Fitting a minibinder to ribosomal protein eL38

A surface that mixes positive charges with greasy side chains poses an awkward chemical problem. Lysine and arginine give up their water reluctantly unless offered a polar partner, while the nonpolar groups beside them are best covered by close-fitting hydrocarbon. The large ribosomal subunit protein eL38 from Chrysomeloidea, the target here, presented such a mixture.

Target sequence: MRAIHLIRNSRRTQISVFLIPVKMPRELTEIKEFLLTARRKDAKSVKIKKNSENTKFKVRCSRFLYTLVITDKEKAEKLKQSLPPGLQVKEVK

Starting binder, a helical design of 86 residues: DDEEEELERLLRRMERNMNNGLDDFYDKFDDEFKSIKDFSRFVKLFQKMVEYLINEELDKAYKMYKLMLKIGSRRVVYEFFKIFLA

Folding the sequences together gives this model.
Amino acid sequence: MRAIHLIRNSRRTQISVFLIPVKMPRELTEIKEFLLTARRKDAKSVKIKKNSENTKFKVRCSRFLYTLVITDKEKAEKLKQSLPPGLQVKEVK
Amino acid sequence: DDEEEELERLLRRMERNMNNGLDDFYDKFDDEFKSIKDFSRFVKLFQKMVEYLINEELDKAYKMYKLMLKIGSRRVVYEFFKIFLA
């Protein structure tokens, strides 16, 4: 750890610059909201992860990853078929 | 001075790695967290832990680490540190 010496100087404003602004992933709650997000010009790809109890749809946009969790298998299949045709879709696991 | 510059480079690299990689980490390990809110809290605890380490408040840094372990498993915390603390 090489942090020890930074504290000795009167550069406390420099220490506050170390606060990291972070891009947190975001969760969507509605299918309509996910489809609107997937149709954005900056939407790059969609990952579909099927788990035993749910299916997760994740759309990667320029700034954020958006995740929708669906437990109803019929709704998940309908959503998969409703994705924009030009969007890269990858099924994982 | 050289040590101060090295710390600044390390912190800027850590910031870039987190901004570029947190959602990929969550994408890979989301089943390890109860919710995205828990992951957000986990990340904020990590940030606070790093801040305490920089300020040499090791007892407070350790408390943040212990709180991270209440949210994520030891394996998930290890994987997170491997990516973002290295």

Nothing was measured in a laboratory: every structure and outcome below was computed. Each round applied one or two swaps to the reference, meaning the best design so far. The first reference was the starting binder, which had no reliable placement on the target.

In round 1, the binder bearing E56K was predicted to stick about as well as the reference. The swap reversed a charge in a binder loop, but Lys56 found no lasting partner on the target and was not kept.

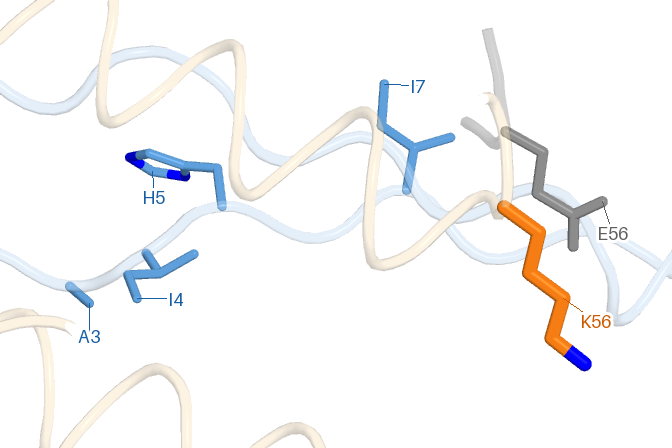
E56K near target Ala3, Ile4, His5 and Ile7, with the old side chain gray, the new one orange and target residues blue. These views use one predicted model apiece and draw its polar contacts as dashes; some don't hold up in repeat predictions, and the text doesn't count them.

Round 2 tested E4D with D27L, and the pair came out behind the reference in the prediction. One acid in the binder's first helix was shortened and another became hydrocarbon. Neither design docked convincingly, so contacts could not explain the decline.

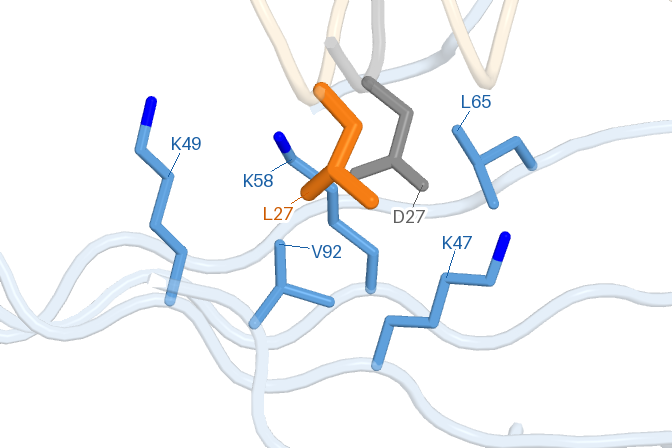
D27L with target Lys47, Lys49, Lys58 and Leu65.

When L11F was made in round 3, predicted recognition of the target continued essentially unaltered. An aromatic ring in the first helix left the binding mode as uncertain as before, and Leu11 stayed.

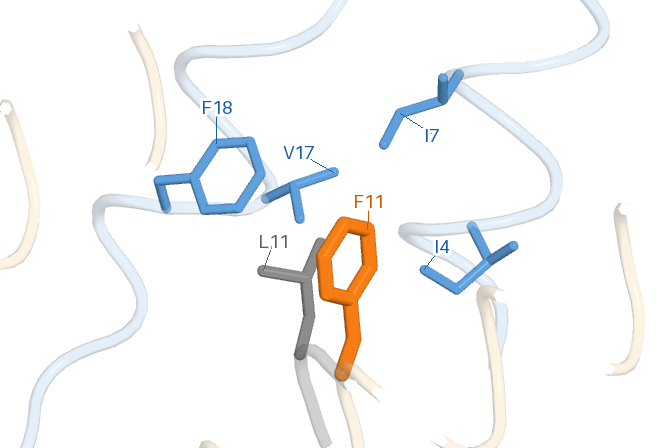
L11F with target Ile4, Ile7, Val17 and Phe18.

Carrying L53M in round 4, the binder was expected to attach with about equal firmness. This exchange of a branched nonpolar side chain for a flexible one in the second helix gave no dependable pose and was dropped.

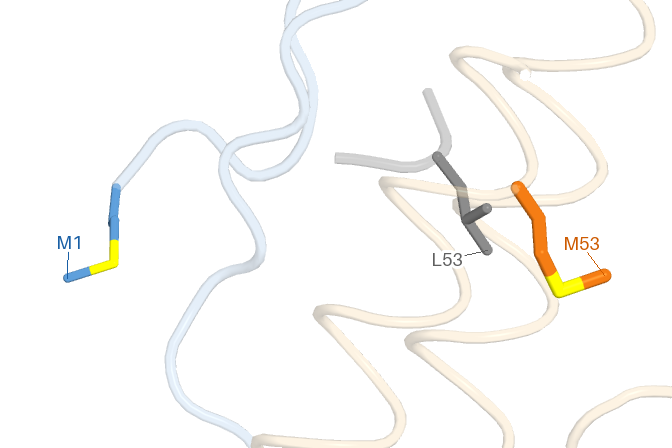
L53M with target Met1.

Round 5 brought D27E and E56L, which together tended to leave predicted binding alone. Binder position 27 kept its charge on a longer arm and loop position 56 became nonpolar, but the complex remained undefined.

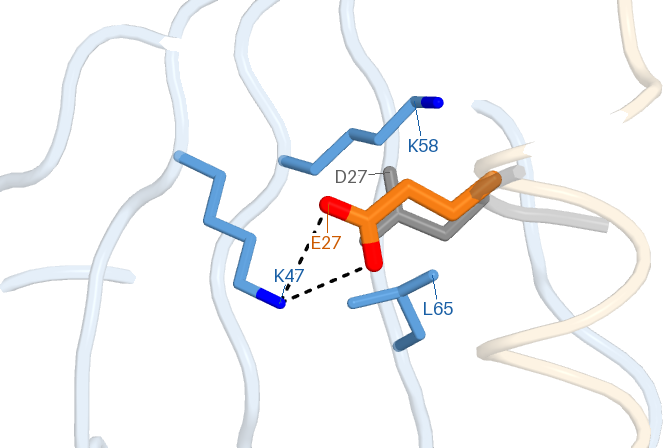
D27E with target Lys47, Lys58 and Leu65.

As for E8Y with D30Y in round 6, the binder ended up binding worse in the model. Two acids in the first helix became aromatic. Losing negative charge might hurt against a basic target, but without a credible pose this remained a guess.

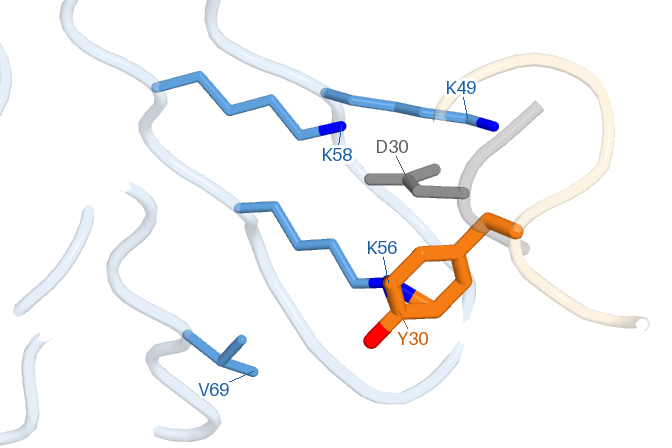
D30Y with target Lys49, Lys56, Lys58 and Val69.

In round 7, the binder bearing M18Y was predicted to stick worse than the reference. A rigid ring replaced a pliable chain in the first helix, with no trustworthy contacts to show why that mattered. The starting binder remained the reference.

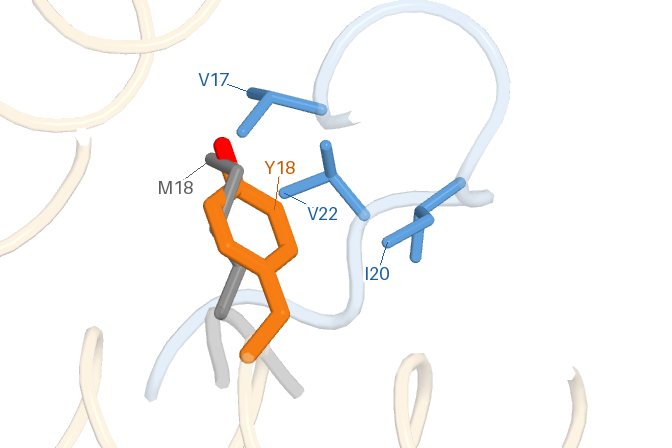
M18Y with target Val17, Ile20 and Val22, the old binder laid onto the new pose.

Round 8 tested I36F, which came out far ahead in the prediction. The binder now had a defined pose, with Phe36 in its second helix resting against target Pro25 and Glu27. Aromatic faces pack well on proline rings, so phenylalanine plausibly supplied an anchor that isoleucine could not. This design became the reference.

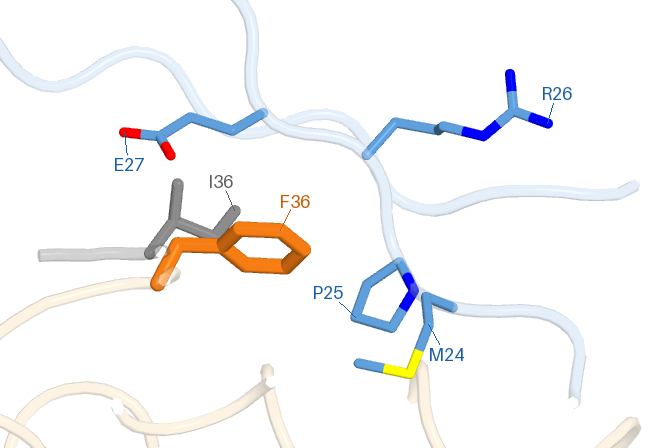
I36F with target Met24, Pro25, Arg26 and Glu27.

When Q47N was made in round 9, predicted recognition deteriorated sharply. Gln47, in the binder's second helix, had leaned on target Val22, whereas asparagine, one methylene shorter, held no steady contact. The binder shifted and picked up packing elsewhere, but its Asn19 lost a hydrogen bond to the backbone of target Lys23, and its Asp23 left target Pro25 and Phe64. The amide apparently needed its full reach, and Gln47 stayed.

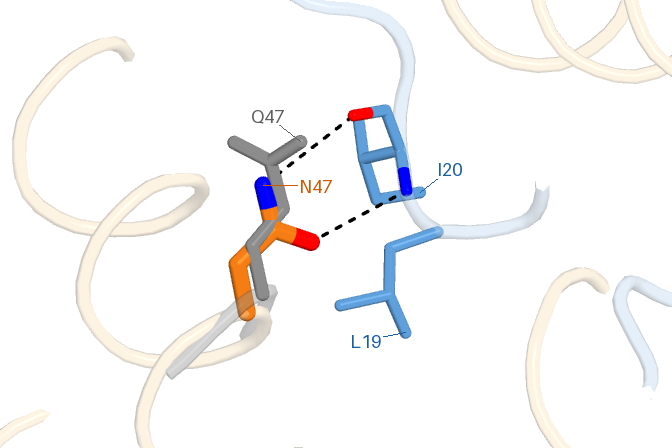
Q47N with target Leu19 and Ile20, the old binder laid onto the new pose.

Carrying D27P in round 10, the binder was expected to attach far less firmly. Its Asp27 had formed salt bridges with target Lys47 and Lys58, hydrogen-bonded to Lys58 through its backbone and packed against Leu65. With proline, the defined pose vanished. Proline removes the charge and also disrupts helices, and either effect could have been responsible. The swap was discarded.

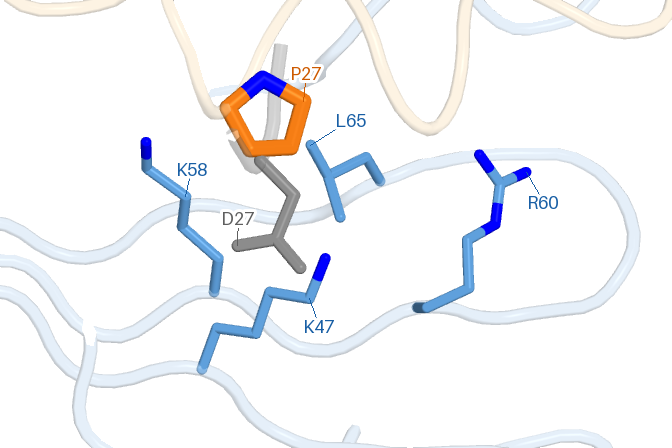
D27P with target Lys47, Lys58, Arg60 and Leu65.

Round 11 brought M18L and N19S, which together tended to improve predicted binding. In the first helix, Met18 had touched target Val22, while Leu18 packed on both Ile20 and Val22 and made a backbone-to-backbone hydrogen bond with Lys23. Ser19 only grazed target Pro21 and Lys23, giving up the hydrogen bond and packing of Asn19. As the pose moved, binder Asp27 gained a salt bridge with target Arg60. A better fit along this target loop seemed likely, though neither swap could be credited alone. Both entered the reference.

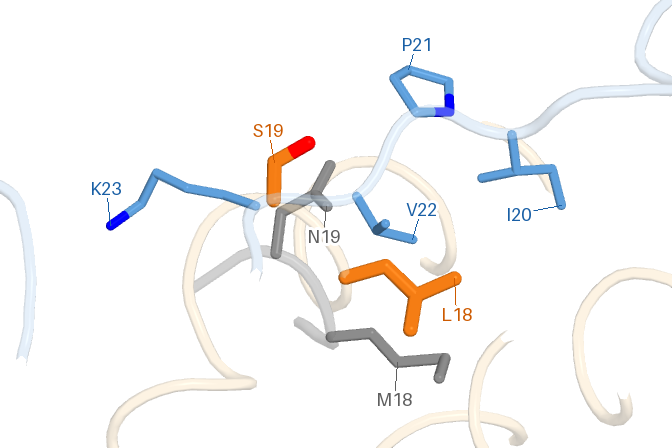
M18L and N19S with target Ile20, Pro21, Val22 and Lys23.

As for E4N in round 12, the binder ended up binding about as well as before in the model. Glu4, near the start of the first helix, had scarcely reached target Thr13, whereas Asn4 packed against it and formed a hydrogen bond. An exposed bond may merely replace one with water, and the swap was not kept.

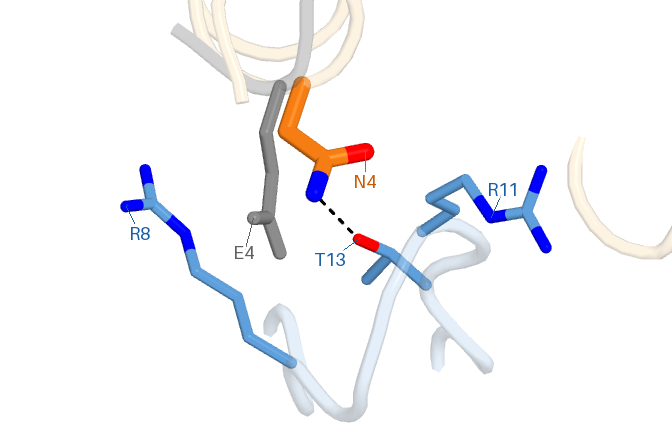
E4N with target Arg8, Arg11 and Thr13.

In round 13, the binder bearing L10F and Y26E was predicted to stick far worse than the reference. Both lay in the first helix, where position 10 had no stable target contact before or after. Glu26 touched target Pro25, as Tyr26 had, and added a salt bridge with Lys58. However, the pose shifted: binder Asp23 lost its salt bridge with target Lys23 and its packing on Phe64, and binder Asp27 lost its backbone hydrogen bond to Lys58. The new ion pair apparently could not make up for this, though blame could not be assigned to one swap. Both were dropped.

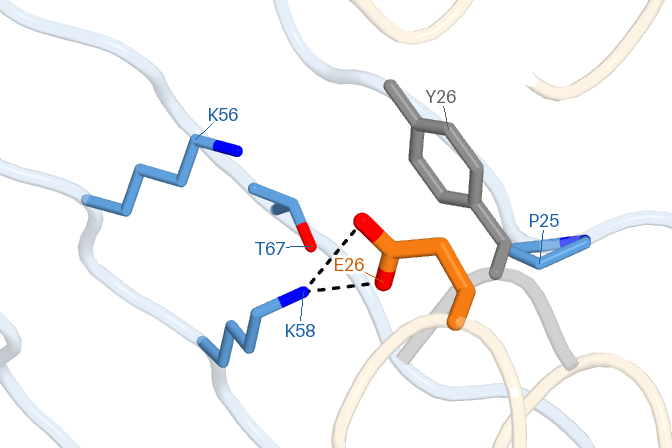
Y26E with target Pro25, Lys56, Lys58 and Thr67.

Round 14 tested E51V, which came out ahead in the prediction. Glu51 in the second helix had lain against target Phe18, while Val51 packed on Val17, a small nonpolar group probably suiting this greasy strand better than an acid. The binder resettled, with its Glu15 gaining contact with target Val22 as its Leu22 and Gln47 lost theirs. Binder Ser19 now packed on target Lys23 and hydrogen-bonded to its backbone. This design became the reference.

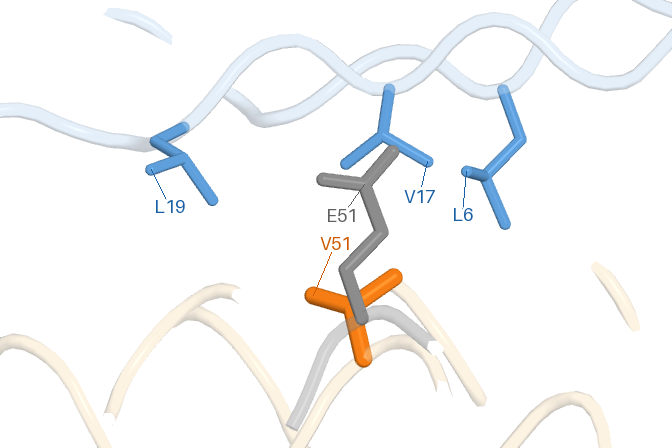
E51V with target Leu6, Val17 and Leu19, the old binder laid onto the new pose.

When S40D was made in round 15, predicted recognition deteriorated greatly. Ser40 in the second helix had only brushed target Met24, but Asp40 pressed against it, presumably a poor place for a charge. The pose moved, and although binder Asp23 gained a salt bridge with target Arg60, the contacts that Glu15 and Ser19 had just acquired were lost. Ser40 stayed.

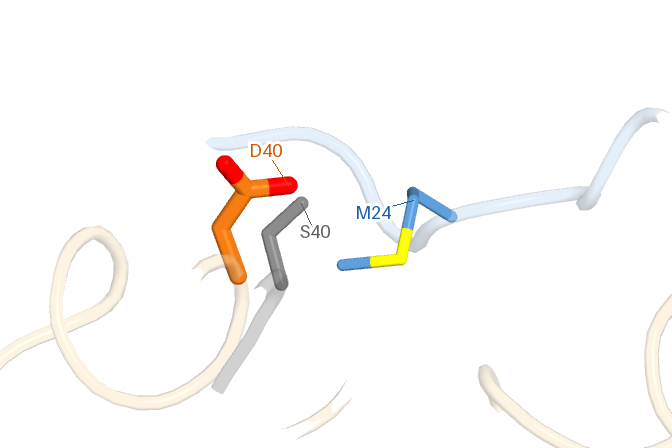
S40D with target Met24.

Carrying K48I and N55Y in round 16, the binder was expected to attach less firmly. In the second helix, Ile48 packed on target Leu19 as Lys48 had, and Tyr55 reached target Leu6 where Asn55 had lacked a steady partner. Target Arg60 switched its salt bridge from binder Asp27 to Asp23. These contacts did not clearly explain the decline, and the pair was not kept.

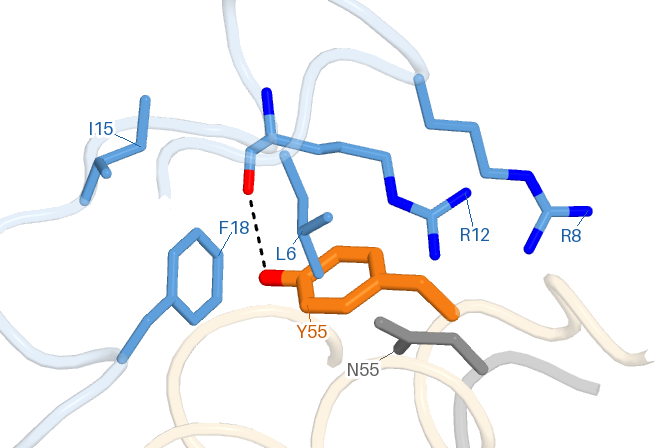
N55Y with target Leu6, Arg8, Arg12, Ile15 and Phe18.

The best design overall was therefore that of round 14, combining M18L, N19S, I36F and E51V. It had a confidently modelled interface and was predicted to bind far better than the start.

Final binder: DDEEEELERLLRRMERNLSNGLDDFYDKFDDEFKSFKDFSRFVKLFQKMVVYLINEELDKAYKMYKLMLKIGSRRVVYEFFKIFLA

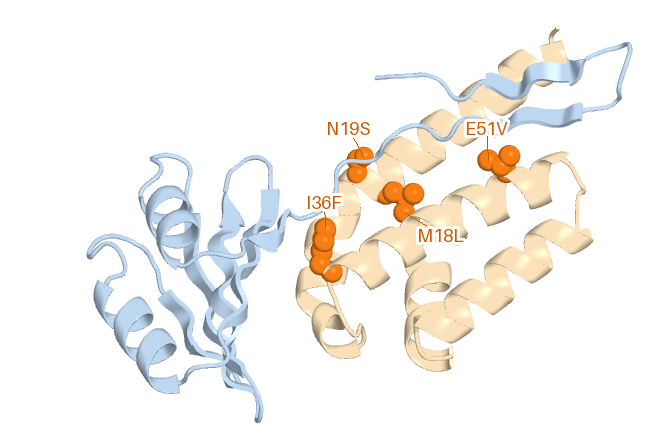
The whole final complex, with the target pale blue, the binder pale orange and side chains that differ from the start as orange spheres.

The predictions favored a binder that met this target's charged and nonpolar regions separately. For the basic region, they favored acids along the first helix: binder Asp23 paired with target Lys23, Asp24 with Arg60, Asp27 with Lys47, Lys58 and Arg60, Asp30 with Lys56 and Lys58, and Asp31 with Lys49 and Lys56. For target Met24 and Pro25, they favored nonpolar cover, above all Phe36, alongside the binder's Tyr26, Phe39 and Val43. Along target Val17 to Lys23, the preferred binder offered compact hydrocarbon at Leu18 and Val51, with Ser19 and the longer Gln47 hydrogen-bonding to the target backbone.

The predictions disfavored proline at binder position 27, a shortened amide at 47, an acid at 40 and, less certainly, tyrosine at 18. An extra hydrogen bond, salt bridge or aromatic contact did not guarantee stronger predicted binding, so each swap was best judged by what happened across the whole interface.